# Fitting a nanobody to the copper chaperone PCu(A)C

The starting design is a nanobody that rests all three CDR loops on the copper chaperone PCu(A)C from Bacteriovoracales. Every structure and binding effect described here is computed, and none is measured.

Target sequence: MKTIISTFLMSATLFAGAITAKDPYVRVMPPGASASAGFVVFENSSDKDIKIIGANTDFAGTTELHTHEIKEGIMQMRKVESMTVPAKGKLVLKPHGKHLMFFDLKKNLKPNDKVQIKFKLSNDETLDATFMARDLKSKH

Starting nanobody: QVQLVESGGALVQPGGSLRLSCAASGFTIGGAVLRWYRQAPGKEREWVAGMEGIRDRTSYEDSVKGRFTISRDDARNTVYLQMNSLKPEDTAVYYCNVFMWDEYWGQGTQVTVSS

Predicted starting complex, target first:
């Protein structure tokens, strides 16, 4: 009897290629807000640098890659065209650092809602990831 | 250190106008999402107007659309809310908000619309 089918993580990870997304989330915003931010850790299992060169999602009209810099004590945010995930390394998108910006929000996300974000990679592949909506203005 | 300081709140008659200012320091407002909120006595804070920093797109809560205008001056690192045709229901503390990866708030400025 051999009906042990299953134990797979087969669902998506077999075709994730070299880049995987860890701990992905999007901020929950108040109703009527037109923008939000997203965070994730990209891991690269390959021996080649791979760049994130774009992103899109159905819950926002525009998705942008942004960086945060401090020059002489002054904080600056700016859009970037790409972000590198180093060979055998990680790219961390976090508050106060590199991050995703979502503009023209098309729906009000609630905590624990899930949204799909598609990333375009420099090796002509895409990475689909499920982001969880989190309320970072958590109460105490 | 990020700081937002609102000013321009006042007592005005119905039908009057006010311009609120929000001076930002510690960061440049380019690239950030700029927003105004308000909180009337006994009510929850509500979103009023927003502006995408890079795209200059504006959006407004329905009750203020056509009467309020959000704008900015990058050289002065300042956000504005022009409020026209003010009504008693516009009475509230108005808060400047900047969203980048997190939210930053000012202390608020009081607007009172009363005859």
């Amino acid at each position: 009897m051999k009906t042990i089918i299953s134990t797979f993580l087969m669902s998506a990870t077999l075709f994730a290629g070299a880049i995987t997304a860890k701990d992905p989330y999007v901020r929950v915003m108040p109703p009527g807000a037109s923008a939000s931010a997203g965070f994730v850790v990209f891991e690269n299992s390959s021996d080649k640098d791979i760049k994130i060169i774009g992103a899109n999602t159905d819950f926002a009209g525009t998705t942008e890659l942004h960086t945060h810099e401090i020059k002489e004590g002054i904080m600056q945010m700016r859009k970037v065209e790409s972000m590198t995930v180093p060979a055998k390394g990680k790219l961390v998108l976090k508050p106060h650092g590199k991050h995703l910006m979502f503009f023209d929000l098309k729906k009000n996300l609630k905590p624990n809602d899930k949204v799909q974000i598609k990333f375009k990679l420099s090796n002509d592949e895409t990475l689909d990831a499920t982001f969880m909506a989190r309320d970072l203005k958590s109460k105490h | 250190q990020v700081q937002l300081v609102e000013s321009g709140g006042a007592l005005v008659q119905p039908g009057g106008s006010l311009r609120l200012s929000c001076a930002a320091s510690g960061f440049t407002i380019g690239g950030a999402v700029l927003r105004w909120y308000r909180q009337a006595p006994g009510k929850e804070r509500e979103w009023v107007a927003g502006m995408e920093g890079i795209r200059d797109r504006t959006s407004y809560e329905d009750s203020v659309k056509g009467r309020f205008t959000i704008s900015r001056d990058d050289a002065r690192n300042t956000v504005y809310l022009q409020m026209n045709s003010l009504k008693p229901e516009d009475t509230a503390v108005y808060y400047c908000n900047v969203f980048m990866w997190d939210e930053y708030w000012g202390q608020g400025t009081q607007v009172t619309v009363s005859s």

Numbering runs sequentially along each chain, with no antibody scheme. In CDR1, Gly26 and Thr28 hydrogen-bond backbone to backbone with target Met75. In CDR2, Arg55 and Arg57 pair with target Glu64 and Asp104. In CDR3, Phe99 lies against target Met29 and Met101, Asp102 pairs with target Arg27, and Trp101 sits in a pocket that includes target Phe39, His68, Met77, His96 and His99.

## The central contact patch

What does G30S + M100Q do to this design? It is predicted to destabilize the complex, so the start remains the running best. Binder Gly30 has no stable partner, while Met100 leans on target Met77. Polar glutamine may suit that greasy neighbour less, but the new pose is too uncertain to tell.

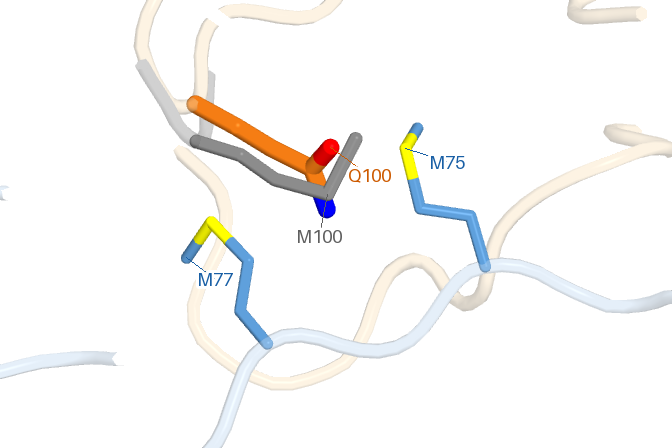
M100Q beside target Met75 and Met77, with the old side chain gray, the new one orange and target residues blue. Each close-up shows one of several predicted models, with close polar atoms joined by dashes; the text counts only contacts that most of the models share.

How about R35F + F99A? This pair is predicted to stabilize the complex greatly and becomes the running best. Binder Arg35 only grazes target Met29 and Ala35, whereas Phe35 packs against both, plausibly a better match for a nonpolar patch. Binder Ala99 gives up a ring's broad packing and makes a backbone hydrogen bond to target Arg27. Neither substitution can be credited alone.

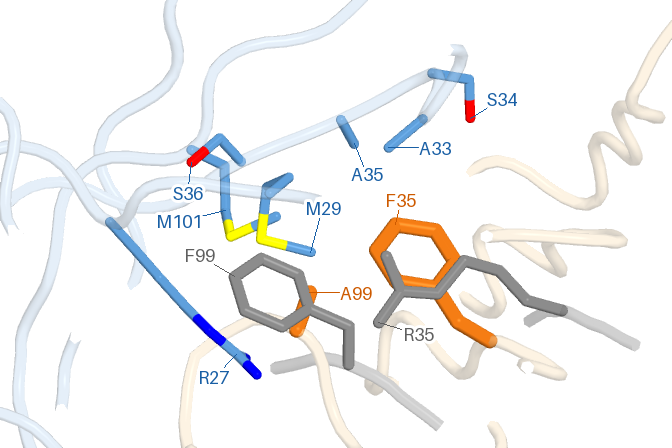
R35F + F99A with target Arg27, Met29, Ala35 and Met101.

And if that ring returns, in F27V + S59Y + A99F? Further stabilization is predicted, and all three substitutions are carried forward. Binder Phe99 again covers the patch around target Met29 and Met101, so its removal probably does not explain the previous gain. Binder Tyr59 exchanges a hydrogen bond to target Ser34 for packing against Ser34 and Asp104, while binder Val27 maintains contact with target Met75.

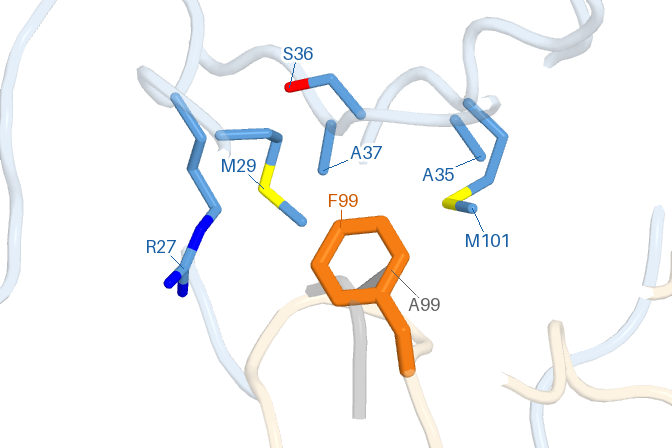
A99F among target Arg27, Met29, Ala37 and Met101.

What follows from F35I + R57Y? The model predicts a less stable complex, and the running best stands. Binder Ile35 meets target Pro30 instead of Ala35. Binder Arg57 has by now only a glancing contact, and the tyrosine replacing it engages the target loop from Gly32 to Ser34. These gains may not repay binder Val33's loss of target Ala35 and Phe103.

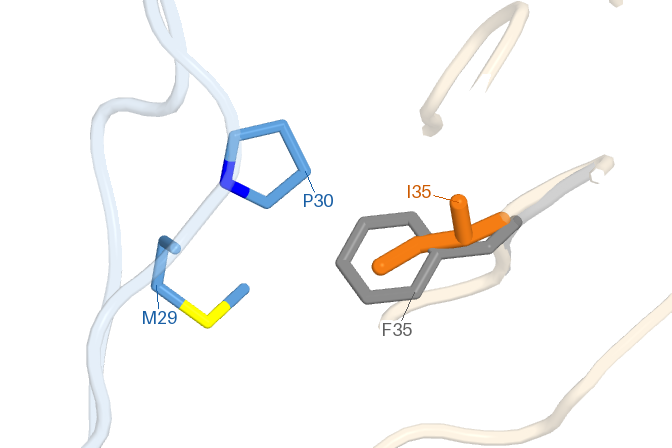
F35I near target Met29 and Pro30, with the old binder laid onto the new pose.

## The surrounding loops

Where does G26Y + Y59K + M100Y lead? It is predicted to destabilize the complex and is set aside. Binder Met100 spans target Met75, Gln76 and Met77, but tyrosine reaches only the last, suggesting that a flexible chain follows this strand better. Binder Tyr26 keeps its backbone bond, and Lys59 trades packing against target Asp104 for a hydrogen bond to the target's Leu105 backbone.

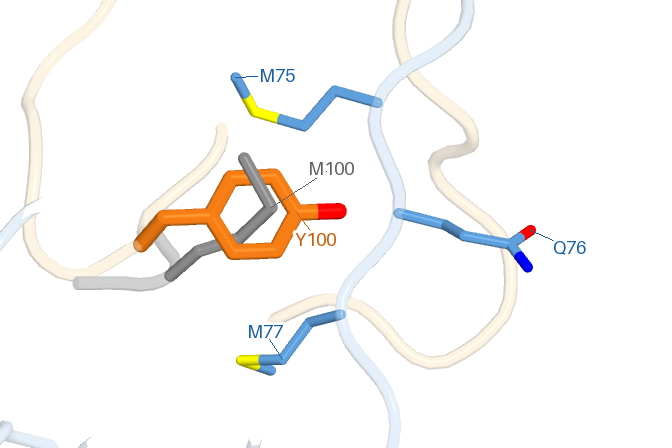
M100Y alongside target Met75, Gln76 and Met77.

Does G31R + R57P + E103P shift the balance? Predicted stability is about the same, so the running best stays. Binder Arg31 gains target Gln76, and Pro57 loses a marginal contact. Binder Pro103 rests against target Arg27 where glutamate forms a salt bridge. Gains and losses may cancel.

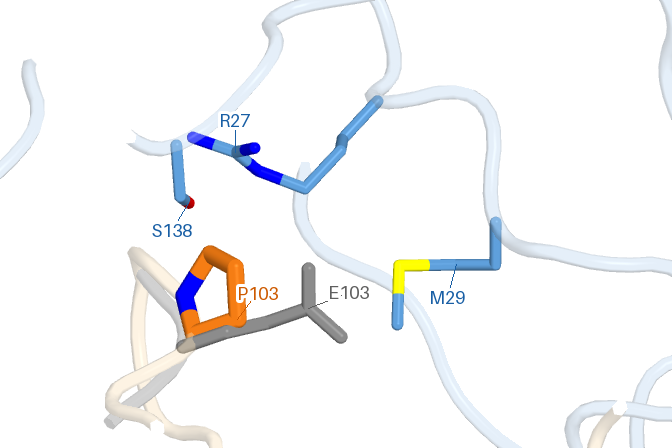
E103P near target Arg27, Met29 and Ser138.

What happens with F35I + D102S? Destabilization is predicted, and neither substitution is kept. Binder Ile35 again moves to target Pro30, while Ser102 cannot retain the salt bridge to target Arg27. The pose shifts, and binder Thr28 loses its backbone bond to target Met75, so the cost may be spread across the interface.

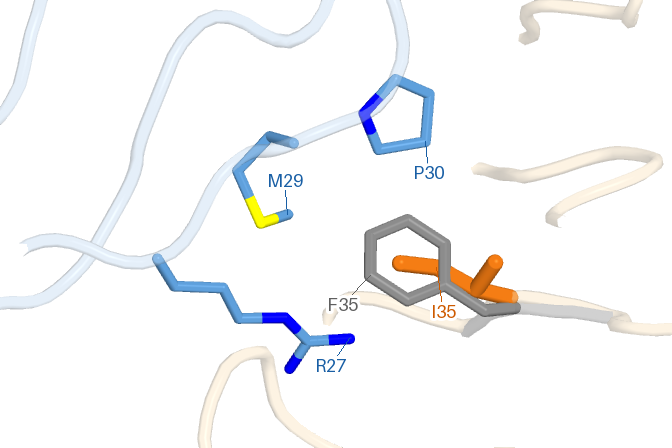
F35I with target Arg27, Met29 and Pro30, the old binder overlaid on the new pose.

How does R55L + M100F fare? It is predicted to destabilize the complex severely and is dropped. Uncharged binder Leu55 forfeits the salt bridge with target Glu64. Binder Phe100 keeps target Met77 but leaves the target's Met75 and Gln76 for its Phe39 and His99. Either change could be responsible.

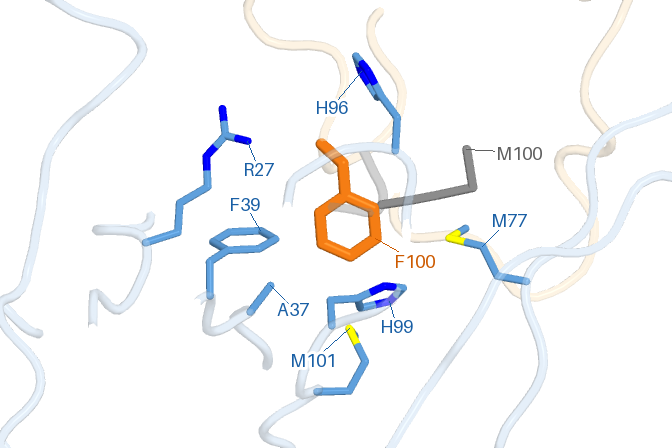
M100F near target Phe39, Met77 and His99, the old binder overlaid on the new pose.

What about G26P + G31D? The complex is predicted to be less stable, leaving the running best in place. Binder Pro26 preserves the backbone bond to target Met75, and Asp31 settles against target Met77. A charge beside methionine may be unfavorable, and binder Trp101 also loses its backbone bond to target Arg27.

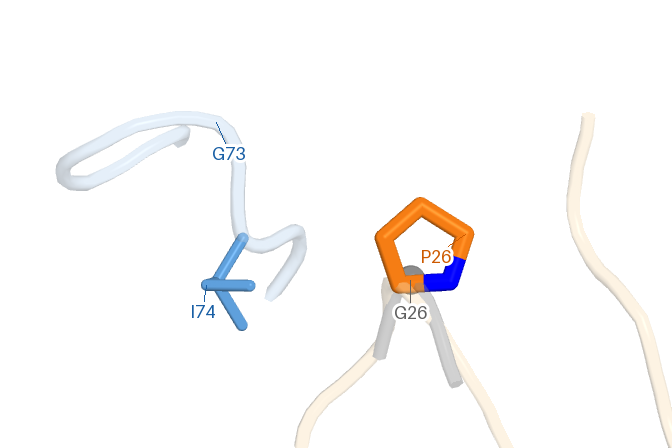
G26P beside target Gly73 and Ile74.

What does D102S do by itself? A large destabilization is predicted, and aspartate stays. Binder Asp102 forms a salt bridge with target Arg27, which neutral serine scarcely reaches. Because this step isolates the substitution, it suggests that losing the bridge with nothing in its place is costly. The contacts do not explain the milder result alongside F35I.

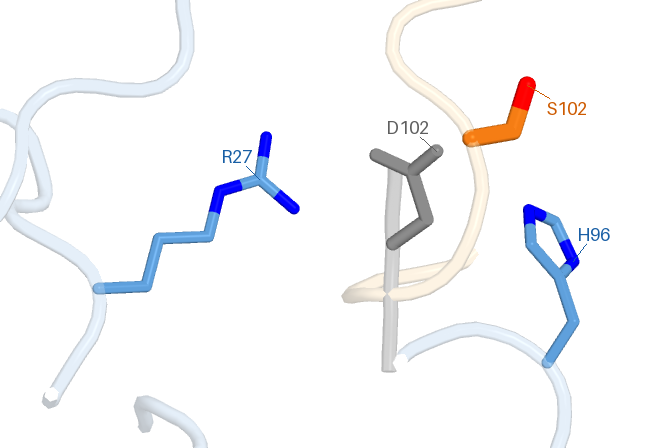
D102S with target Arg27 and His96.

## The Met75 strand and the adjacent pocket

How does the complex respond to G26V + R57F? It is predicted to be much less stable, so the pair is discarded. Binder Val26 still bonds to the backbone of target Met75, and Phe57 loses only faint contacts, which hardly explains so large an effect. Glycine may allow a backbone shape that tyrosine, proline and valine resist, though none is tried alone.

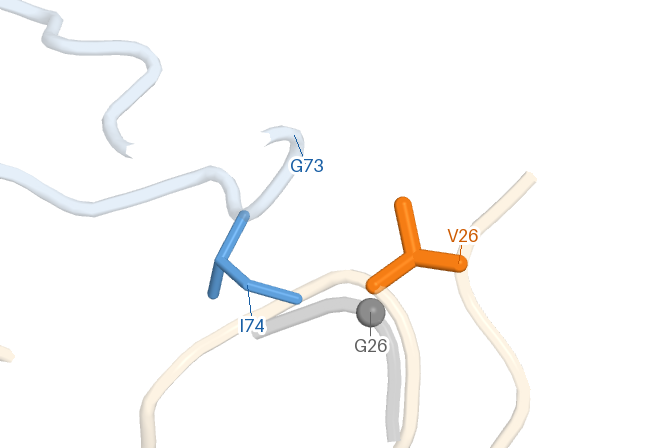
G26V next to target Gly73 and Ile74.

And V27F + T28V, just along the loop? This step is predicted to destabilize the complex sharply and is not kept. Both binder residues retain target Met75 and add Gln76. Elsewhere, however, binder Phe35 and Phe99 lose target Ala35, and binder Met100 loses target Met75. Extra bulk here may ease the centre out of place.

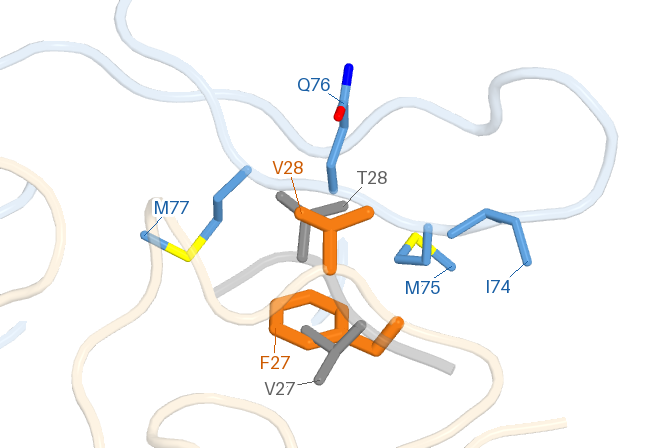
V27F + T28V along target Ile74, Met75, Gln76 and Met77.

What comes of V27G + W101S + D102W? Predicted stability hardly changes, and the running best is retained. Binder Gly27 nearly lets go of target Met75. Binder Ser101 fills less of the pocket but hydrogen-bonds to target His68 and the His96 backbone. Binder Trp102 replaces the salt bridge with packing against target Arg27, Pro95, His96 and Leu136, perhaps compensating as serine there cannot.

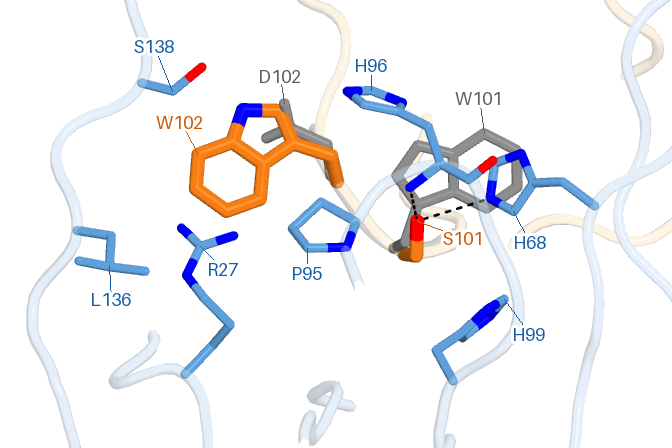
W101S + D102W among target Arg27, His68, Pro95, His96 and His99.

## Around the charged contacts

What is the effect of T28L + E103D? It is predicted to stabilize the complex, giving a new running best. Binder Leu28 keeps the backbone bond to target Met75 and adds packing against Gln76. The shorter binder Asp103 leaves target Met29 but still pairs with target Arg27. The added packing may help, although the two effects cannot be separated.

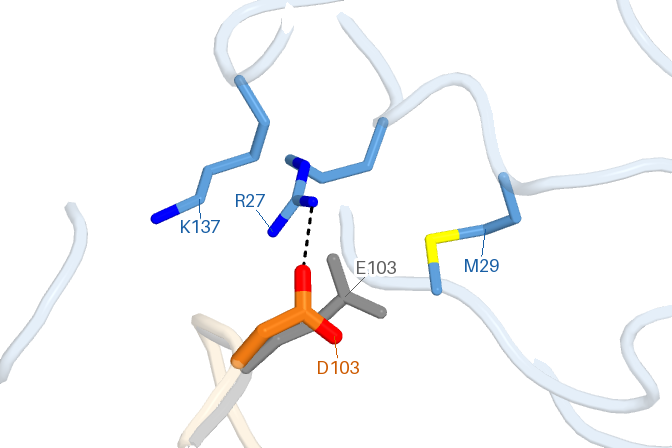
E103D near target Arg27, Met29 and Lys137.

Does I54R alone make a difference? The model predicts a more stable complex, and the arginine is carried forward. Binder Ile54 has no lasting target contact, whereas Arg54 forms a salt bridge with target Glu64. Binder Arg55 also no longer sits near the like charge of target Lys79. Better charge matching is the likely reason.

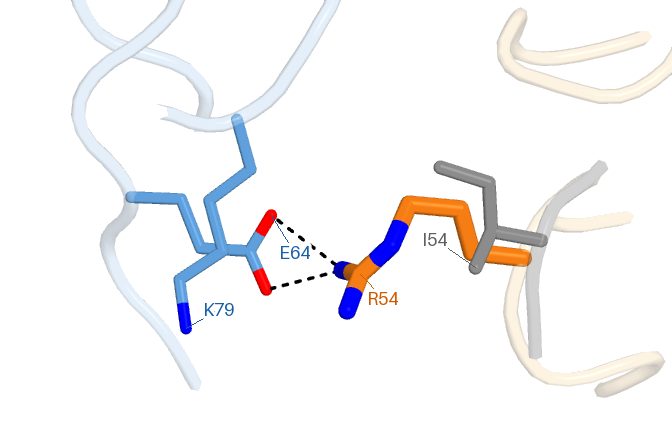
I54R with target Glu64 and Lys79.

How does M100H + W101Y compare? Strong destabilization is predicted, and the running best holds. Binder His100 hydrogen-bonds to target His99 but leaves target Met75 and Gln76. Binder Tyr101 touches only target Met75, abandoning most of tryptophan's pocket, and binder Asp103 loses its salt bridge. The vacated pocket is a plausible cause, since tyrosine makes none of the polar contacts seen with serine.

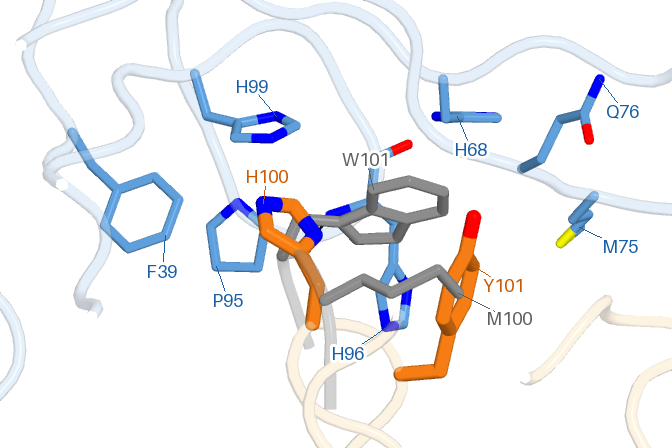
M100H + W101Y near target Phe39, His68, Met75 and His99, the old binder overlaid on the new pose.

What if the charge moves one position, through D103N + Y104D? This is predicted to destabilize the complex greatly and is not adopted. Binder Asn103 loses the bridge to target Arg27, and binder Asp104 loses tyrosine's packing against target Met75. Since the step containing E103P tolerates a missing bridge, that loss alone may not explain the result.

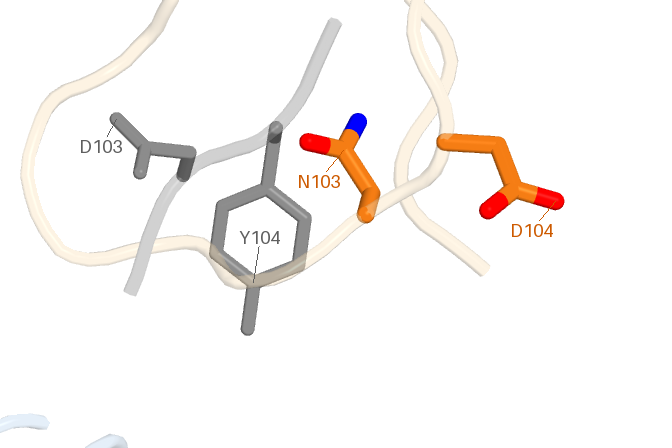
D103N + Y104D, with the old binder laid onto the new pose.

## The whole interface

The best design overall carries F27V + T28L + R35F + I54R + S59Y + E103D. It is predicted to form a far more stable complex than the start, with a confidently modelled interface.

Final nanobody: QVQLVESGGALVQPGGSLRLSCAASGVLIGGAVLFWYRQAPGKEREWVAGMEGRRDRTYYEDSVKGRFTISRDDARNTVYLQMNSLKPEDTAVYYCNVFMWDDYWGQGTQVTVSS

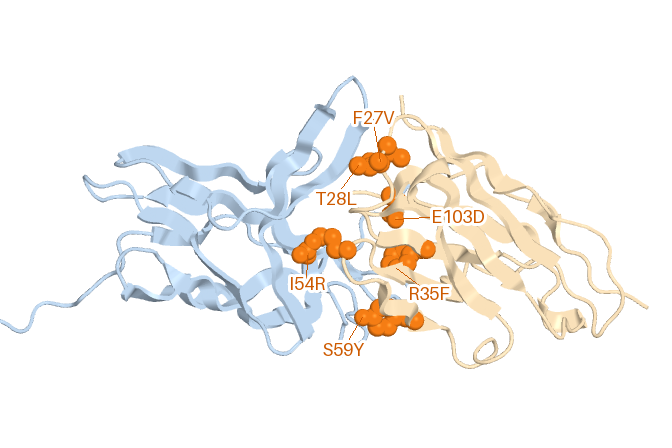
The final complex, with the target pale blue, the binder pale orange and side chains that differ from the start as orange spheres.

So what does this target want from a binder? At the centre, the predictions favor phenylalanines at binder positions 35 and 99, over the nonpolar patch around target Ala35, with tyrosine nearby at binder position 59. Along the target's Met75 strand, they favor backbone pairing through binder Gly26 and Leu28, a modest Val27 and a flexible Met100. Binder Trp101 fills the adjacent pocket, though serine there is tolerated alongside Trp102 and Gly27. Most of these preferences rest on combined substitutions.

The clearest evidence concerns charge: the predictions favor binder Arg54 facing target Glu64, and binder Asp102 facing target Arg27. They argue against removing that aspartate without replacing its contact. More tentatively, they discourage replacing binder Gly26, placing isoleucine at 35 or a ring at 100, and stripping the contacts of binder Arg55 or Tyr104.